# Substitutions in a helical minibinder for a DUF1934 protein

The starting design is a helical minibinder of 63 residues, modelled against a DUF1934 domain-containing protein from Eubacteriales. No binder here has been made or assayed, so all structures and binding effects are predictions.

Target: MKEKRIIKVTGLQKPINEETHEIELVTEGTCYEKNENLYIVYEESEISGMEGTTTTLKLEGEDKVVLSRYGTSASQMVFQESKRVNSFYDTLYGQFKMELITHHLDIQVDQDTKRGHIEIHYDLNITGLMESSNKLKIQLM

Starting design: SFEEAWAEIIRMVRDAPPEQRREVLRIARYLKAAGDERGLRRLVRDLADDPDSFDAVRAVFRI

In silico complex, binder last:
């Protein structure tokens, strides 16, 4: 049972010693529940720099989000407060090692109405390439 | 070869704007350290095909 929602994605990425990069994407996505987990699916665009990529958020309870991307780029980011997680970032030029730590995770989504917001603050380190401070906010409307 | 791809990247970014040169070299150094010759060859190909590929390369690291 998939439901349509307007999804607003606001992202801030501040690389060390560089200007903050901001995106704001408003798009239609789908939301559904499977095995008591809420799934939010939307298409990225040129606005986010990830045209051709599908993003899936899996909300596990009130304390974990798994963000998966598939398409022109591919990654999986696991967000849990105070957890350091290692993963990979697949690109056209190769696979990079990625490490993240979640400083703040706020999930305020009603499972019945499938409306609310998610806010995530995390640090990202792609070894030898970049380190950044990130904020991601997703609104389900 | 690995050394040929590396030398070609260095030549192509020599006259590039400083920010673009820095970003390409970040990718190239990582691929060299990882021993990823295929990745380096792809990077050479993309830089050679289109001046605008510098922007496309940069965008790959927007996460």
């Amino acid at each position: 049972m998939k439901e349509k929602r307007i999804i607003k994605v606001t992202g801030l990425q501040k690389p060390i010693n560089e200007e903050t990069h901001e995106i704001e994407l408003v798009t239609e996505g789908t939301c559904y529940e499977k095995n008591e987990n809420l799934y939010i699916v939307y298409e990225e665009s040129e606005i986010s720099g990830m045209e051709g990529t599908t993003t899936t958020l899996k909300l596990e309870g009130e304390d974990k989000v798994v963000l998966s991307r598939y398409g022109t780029s591919a990654s999986q980011m696991v967000f849990q407060e105070s957890k350091r997680v290692n993963s990979f970032y697949d690109t056209l030029y190769g696979q990079f090692k990625m490490e993240l730590i979640t400083h703040h995770l706020d999930i305020q989504v009603d499972q019945d109405t499938k409306r609310g917001h998610i806010e995530i603050h995390y640090d990202l380190n792609i070894t030898g390439l970049m380190e950044s401070s990130n904020k991601l906010k997703i609104q389900l409307m | 070869s690995f050394e040929e791809a590396w030398a070609e990247i260095i030549r192509m970014v020599r006259d590039a704007p400083p920010e673009q040169r820095r970003e390409v070299l970040r990718i190239a150094r990582y691929l060299k350290a990882a021993g990823d010759e295929r990745g380096l060859r792809r990077l050479v190909r993309d830089l050679a095909d289109d001046p605008d590929s510098f922007d496309a390369v940069r965008a790959v690291f927007r996460i």

Binder Leu31, Arg42, Leu43, Asp46, Val57 and Val60, from helices 2, 3 and 4, surround the target's loop residue Tyr93. On helix 2, Tyr30 lies against target Phe96, and Arg26 forms a salt bridge with target Glu18. At the binder's C-terminal end, Phe61 meets target Leu129 and Met130, Arg62 rests on target His21, and Ile63 sits among target Met77, Tyr89, Leu124 and Ile126.

Each variant is built on the running best and compared with it. Substitutions are always in the binder.

## I27L

Ile27, on helix 2, only grazes target Phe96 and Leu129. With leucine, the design outperforms the start in silico and becomes the running best. Leu27 packs against target Tyr93 and Phe96, and binder Arg22 gains a salt bridge to target Glu18. Branching farther from the backbone probably helps the side chain reach the aromatic rings.

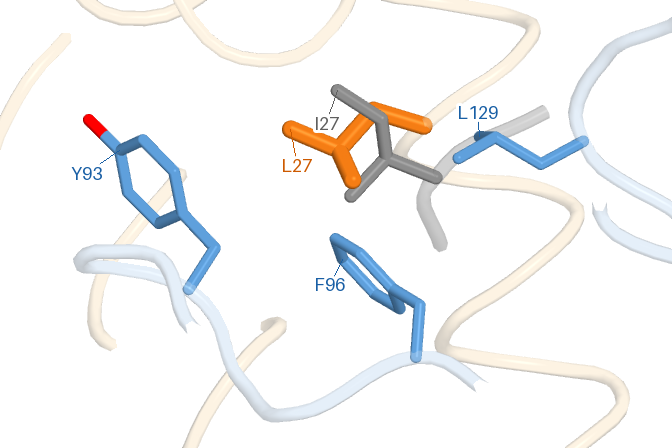
I27L near target Tyr93, Phe96 and Leu129, with the old side chain gray, the new one orange and target residues blue. Each close-up shows one of several predicted models, with close polar atoms joined by dashes; the text goes by what most predictions agree on, which may be fewer bonds.

## A59S

Ala59, on helix 4, hydrogen-bonds through its backbone to target Tyr89. Serine is predicted to be harmless but no improvement, so alanine stays. The bond persists, and the added hydroxyl finds no partner on the target.

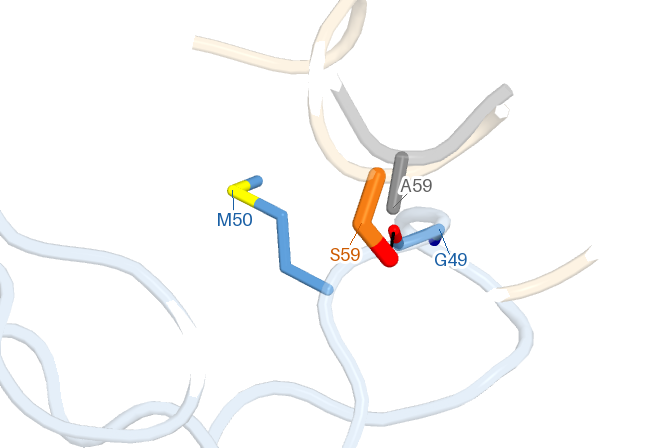
A59S beside target Gly49 and Met50.

## E19D + L31M + R62H

On helix 2, Glu19 brushes target His21, and Leu31 brushes target Tyr93 and Phe96. Arg62 packs and hydrogen-bonds with that same histidine. The variant scores below the running best. Met31 settles on Tyr93, but neither Asp19 nor His62 holds His21, and His62 makes only a backbone bond to target Tyr89. Releasing His21 may be the cost.

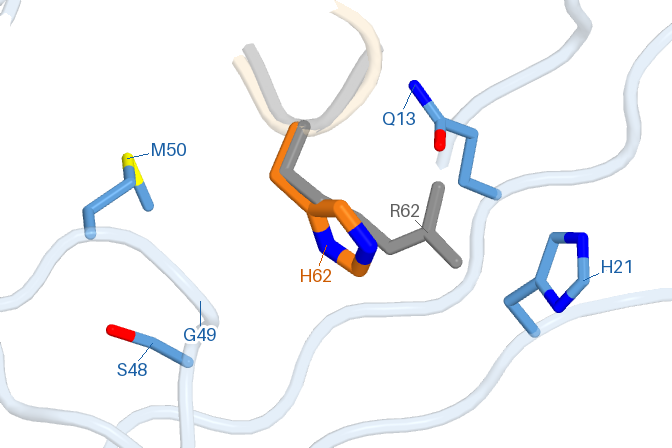
R62H with target Gln13, His21 and Ser48.

## R22Q + Y30L + V60A

Arg22 pairs with target Glu18, Tyr30 covers target Phe96, Gly128 and Leu129, and Val60 lies on target Thr91, Tyr93 and Phe96. Together the substitutions are expected to reduce affinity sharply. No reliable binding mode emerges. A charge and some hydrophobic surface disappear at once, and their effects cannot be separated.

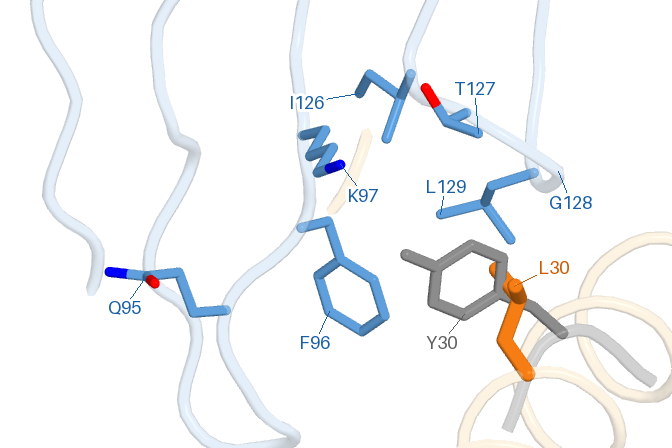
Y30L near target Phe96, Gly128 and Leu129.

## L27Y + R62Y + I63L

Leu27 touches target Tyr93 and Phe96, Arg62 holds target His21, and Ile63 nestles against target Met77, Tyr89, Met98 and Leu124. A much weaker binder is expected, and its placement is uncertain. Tyrosine may crowd position 27, though either C-terminal change could also be responsible.

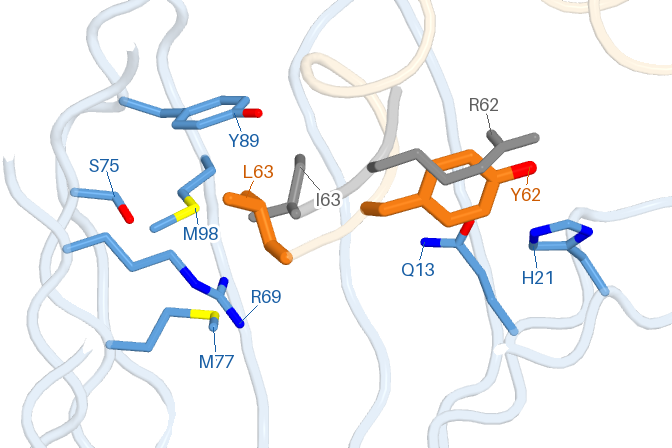
I63L and R62Y with target His21, Met77, Tyr89 and Met98.

## R26G + D46I + R62K

All three original residues make polar contacts with the target: Arg26 with Glu18, Asp46 with Tyr93, and Arg62 with His21. This variant falls far below the running best in silico and has no dependable pose. Isoleucine cannot supply the aspartate's hydrogen bond, and glycine may loosen helix 2.

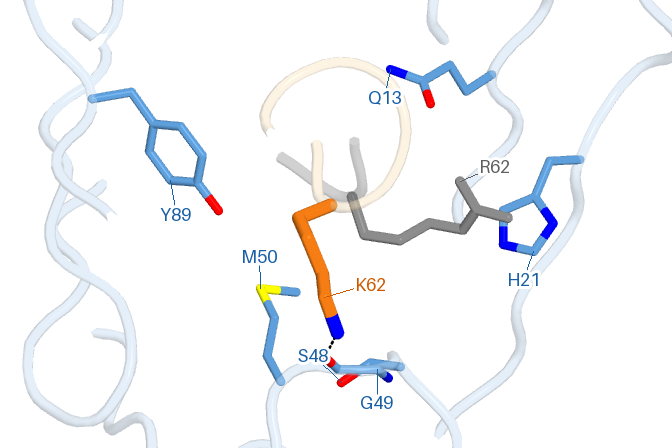
R62K near target Gln13, His21 and Tyr89.

## V60T

Val60 packs on target Thr91, Tyr93 and Phe96 while its backbone bonds to target Tyr89. Threonine is predicted to be very harmful. Thr60 keeps the backbone bond and Thr91 but leaves Tyr93 and Phe96. Elsewhere, target Glu18 loses its salt bridge to binder Arg22 and lies near the like charge of binder Glu23. Threonine is nearly valine's shape, so the likely problem is a hydroxyl in a spot that favors hydrocarbon.

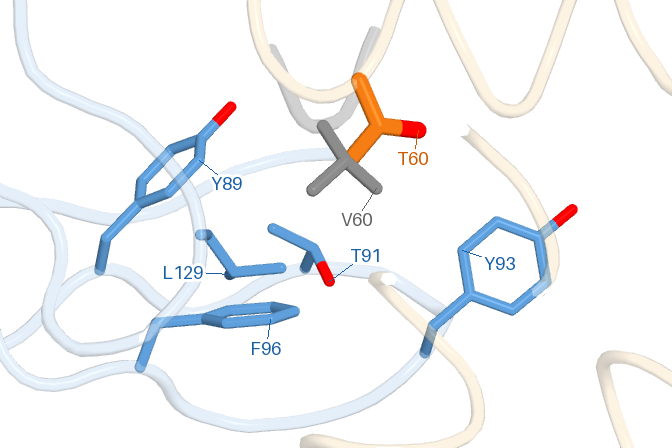
V60T among target Tyr89, Thr91, Tyr93 and Phe96.

## L43I + V60L + R62F

Leu43, on helix 3, and Val60 both meet target Tyr93, while Arg62 engages target His21. The combination underperforms in silico. Ile43 keeps its contact, but Leu60 misses target Phe96, and Phe62 rests on His21 without a hydrogen bond. Staying hydrophobic at 43 and 60 does not appear sufficient to protect the interface.

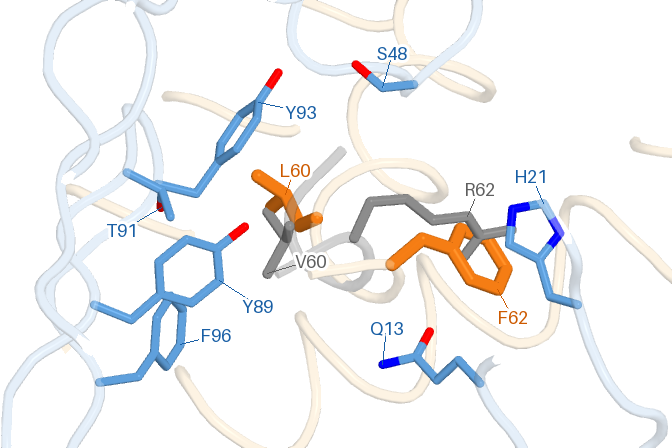
V60L and R62F with target His21, Thr91, Tyr93 and Phe96.

## R26M + G39M + F61W

Arg26 pairs with target Glu18, and Gly39 hardly reaches target Tyr93. Phe61 contacts target Leu129 and Met130, with a backbone bond to target Gln13. The set is expected to reduce affinity. Met39 gains packing on Tyr93, but the Arg26 salt bridge goes, and Trp61 retains only Met130. The larger ring may fit this surface less well.

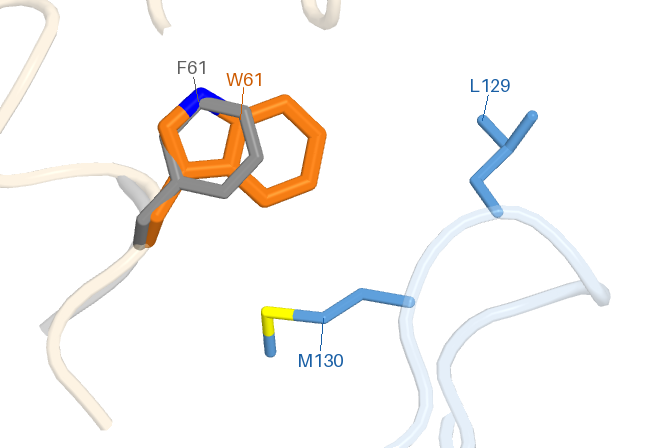
F61W beside target Leu129 and Met130.

## L43E + A59R + I63V

Leu43 lies on target Tyr93, Ala59 bonds through its backbone to target Tyr89, and Ile63 occupies the hollow by target Met98 and Leu124. The variant scores far below the running best, with no trustworthy pose. Burying a glutamate against Tyr93 is a plausible penalty, though untested alone.

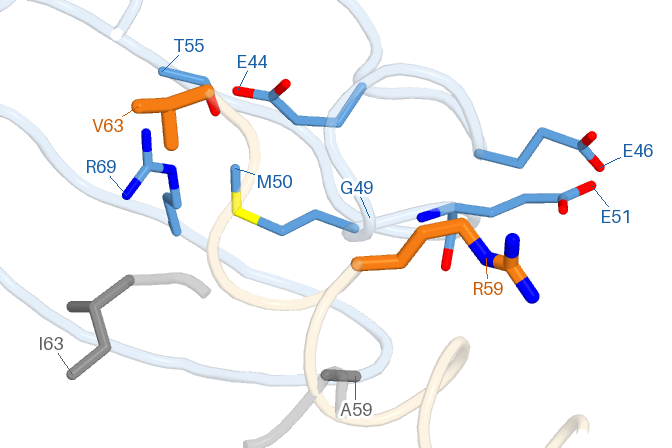
I63V and A59R, laid onto the earlier design's pose, near target Gly49, Met50 and Arg69.

## Y30E + V57I + F61M

Tyr30 and Phe61 both pack on target Leu129, while Val57 skims target Tyr93. These changes are predicted to be very harmful, and the binder cannot be placed with confidence. Glutamate brings negative charge to a nonpolar patch, and methionine lacks phenylalanine's flat face; either could matter.

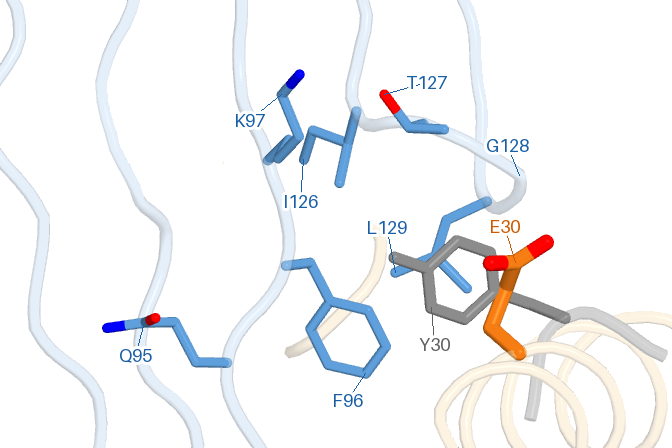
Y30E near target Phe96, Gly128 and Leu129.

## R26Q + Y30R + I63F

Arg26 pairs with target Glu18, Tyr30 spans target Phe96, Gly128 and Leu129, and Ile63 contacts target Met77, Tyr89, Met98 and Leu124. The variant is expected to be a stronger binder, and all three substitutions enter the running best. Arg30 preserves the packing and hydrogen-bonds to the backbone of target Thr127. Phe63 adds target Ile126, plus backbone bonds to target Gln13 and Arg69. These gains may outweigh the salt bridge that Gln26 gives up.

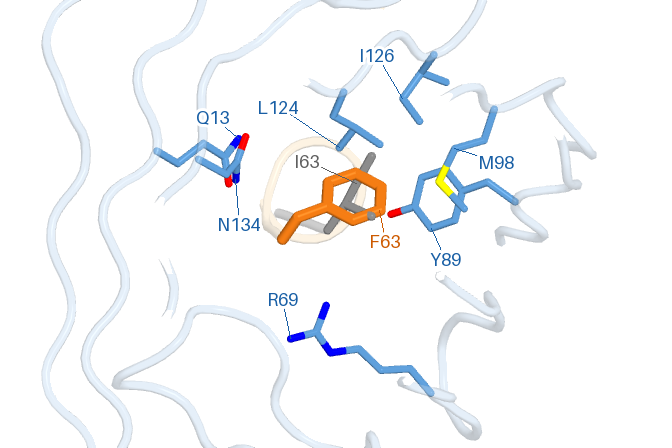
I63F among target Gln13, Arg69, Tyr89, Met98, Leu124 and Ile126.

## R30K + R58Q + F61H

Arg30 bonds to the backbone of target Thr127, Arg58 lightly touches target Glu46 and Gly49, and Phe61 lies on target Leu129 and Met130. In silico the variant underperforms badly, and no convincing complex forms. A polar histidine may suit the two hydrophobic side chains poorly.

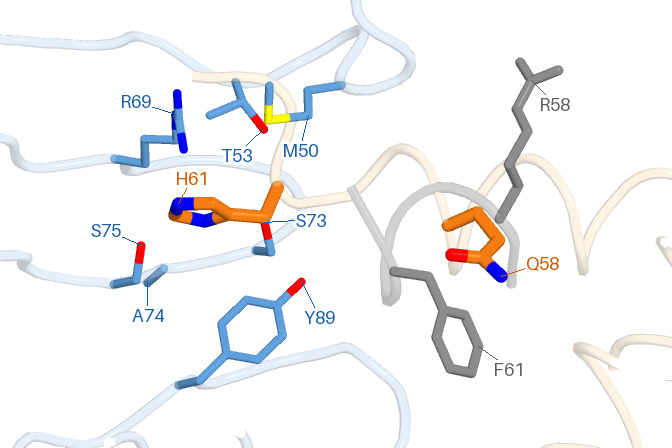
F61H and R58Q, laid onto the earlier design's pose, near target Met50, Arg69 and Tyr89.

## R30A + V60I + F63V

Arg30 covers target Phe96, Gly128 and Leu129. Val60 now packs only on target Thr91, and Phe63 fills the hollow by target Leu124 and Ile126. The set is expected to enhance affinity and becomes the running best. Ala30 keeps the same packing partners, Ile60 adds target Tyr89 and Tyr93, and Val63 holds Tyr89, Leu124 and Ile126. Binder Leu27 gains Phe96 and Leu129, suggesting that helix 2 seats more snugly. Valine at 63 also appeared in a failing combination, so context apparently matters.

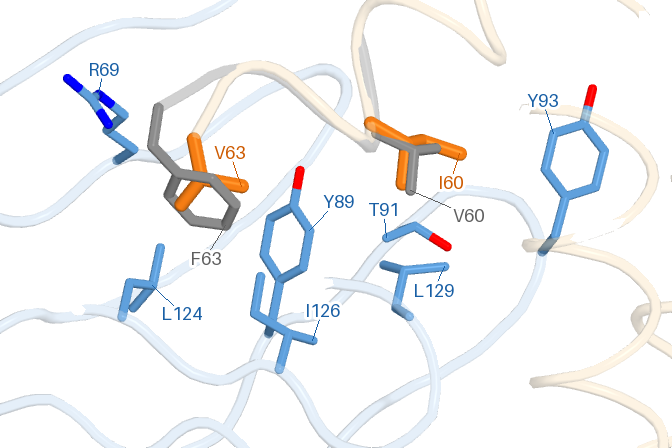
F63V and V60I with target Tyr89, Thr91, Tyr93, Leu124 and Ile126.

## L31V + A59L + F61Y

Leu31 meets target Tyr93 and Phe96, Ala59 just reaches target Gly49 and Tyr89, and Phe61 contacts target Gln13, Leu129 and Met130. The result scores far below the running best. Val31 keeps its partners and Leu59 presses on Gly49, while Tyr61 loses Met130 and the backbone bond to Gln13. Added bulk at 59 or 61 may displace the end of helix 4.

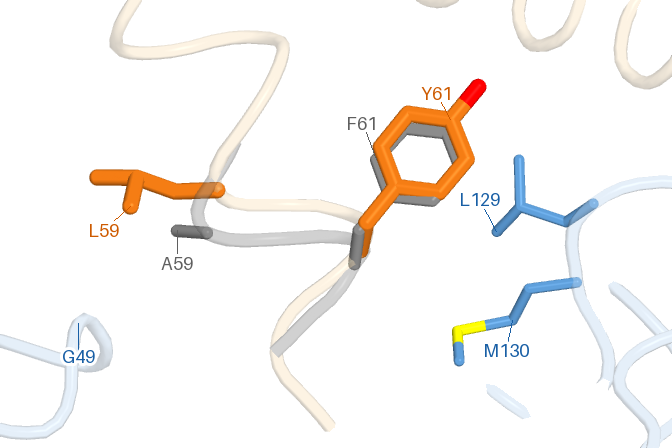
F61Y and A59L beside target Gly49, Leu129 and Met130.

## E23K + V44A + D49N

Glu23, on helix 2, and Val44 and Asp49, on helix 3, have no lasting contact with the target. The combination is predicted to be helpful and is carried forward. Lys23 forms a salt bridge with target Glu18, while Ala44 and Asn49 stay clear of the interface. Turning possible repulsion into attraction is the likeliest explanation, although no variant isolates it.

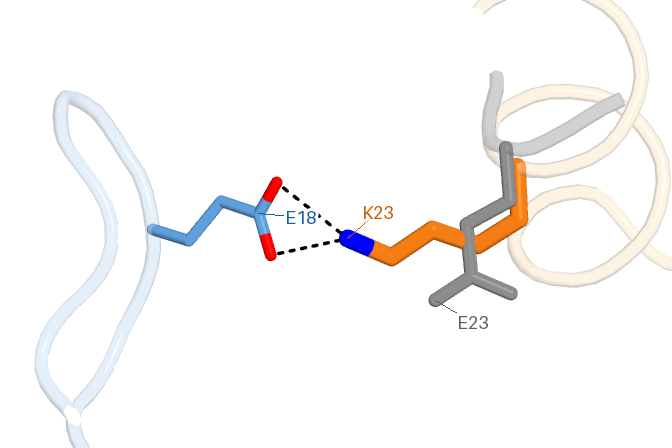
E23K with target Glu18.

## L27F + R42I + L43M

All three original residues touch target Tyr93. Leu27 also reaches target Phe96 and Leu129, and Arg42 reaches target Leu92. This variant is expected to be a weaker binder. Phe27 and Met43 keep their partners, but Ile42 loses Leu92, and binder Ala30 leaves target Gly128. Isoleucine may be too short, or the new ring may lift helix 2.

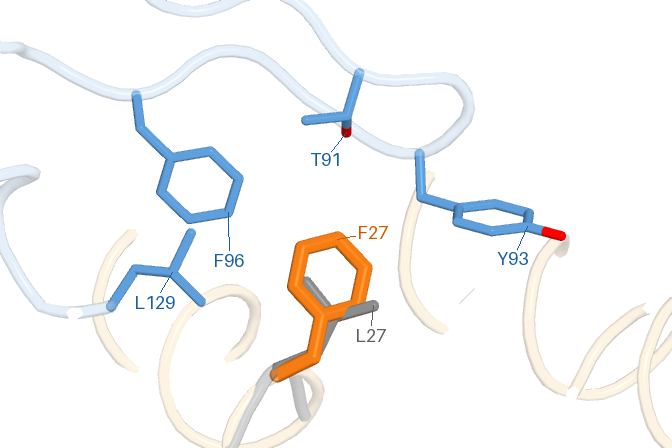
L27F among target Thr91, Tyr93, Phe96 and Leu129.

## R22N + R42L + S53M

Arg22 pairs with target Glu18, Arg42 lies along target Leu92 and Tyr93, and Ser53 grazes that tyrosine. The variant underperforms in silico. Met53 gains packing on Tyr93, but Asn22 lets go of Glu18 and Leu42 misses Leu92. Arginine's charge at 22 and its length at 42 both seem useful.

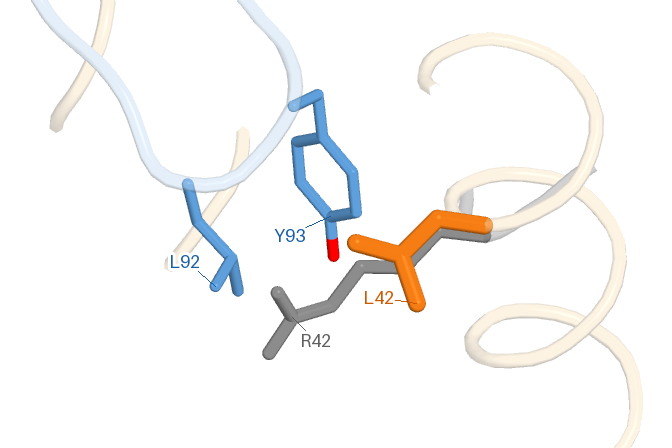
R42L beside target Leu92 and Tyr93.

## D46L + I60V + F61A

Asp46 hydrogen-bonds to target Tyr93, Ile60 packs on target Thr91 and Tyr93, and Phe61 covers target Leu129 and Met130. A large drop in affinity is predicted, and the pose is unresolved. Valine served at 60 in earlier designs, so losing the aspartate or the aromatic ring is more suspect.

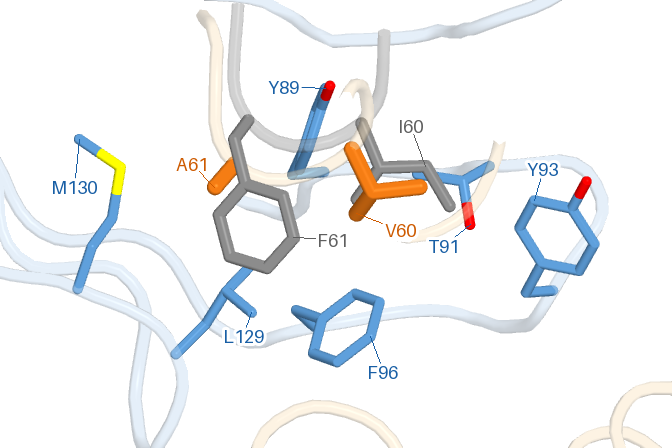
I60V and F61A with target Thr91, Tyr93, Leu129 and Met130.

## The final design

The overall best is the variant that added E23K + V44A + D49N. It scores far above the start in silico, with a confidently modelled interface. Relative to the start, it carries E23K + R26Q + I27L + Y30A + V44A + D49N + V60I + I63V.

Final design: SFEEAWAEIIRMVRDAPPEQRRKVLQLARALKAAGDERGLRRLARDLANDPDSFDAVRAIFRV

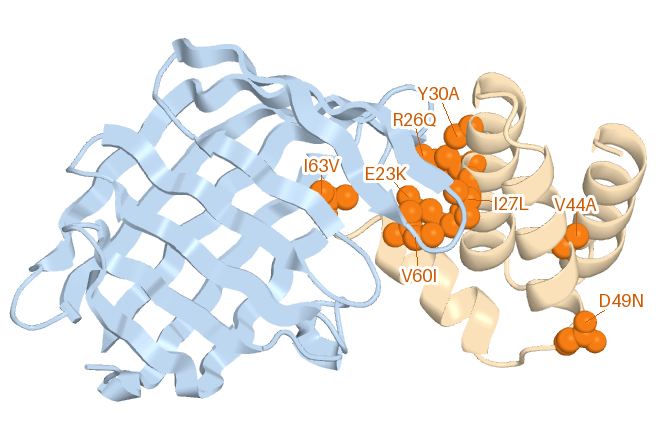
The whole final complex, with the target pale blue, the binder pale orange and side chains that differ from the start as orange spheres.

## What this target wants from a binder

The predictions favor close packing around target Tyr93 and Phe96 by medium aliphatic side chains: binder Leu27, Leu31, Leu43 and Ile60. Binder Asp46 adds a hydrogen bond to the tyrosine, and the long Arg42 reaches target Leu92. Alanine suffices at 30.

At the C-terminus, the models favor Phe61 against target Leu129 and Met130, Arg62 against target His21, and a hydrophobic residue at 63 facing target Tyr89, Leu124 and Ile126. Near target Glu18 they favor positive charge, supplied by Arg22 and Lys23, while Gln26 bonds to the backbone of target Leu129.

The clearest predicted liability is a polar side chain at 60. Aromatic rings at 27, bulk at 59, and every replacement of Arg22, Arg42, Leu43, Asp46, Phe61 or Arg62 also accompany lower rankings, but those warnings are less certain because each change was tried only alongside others.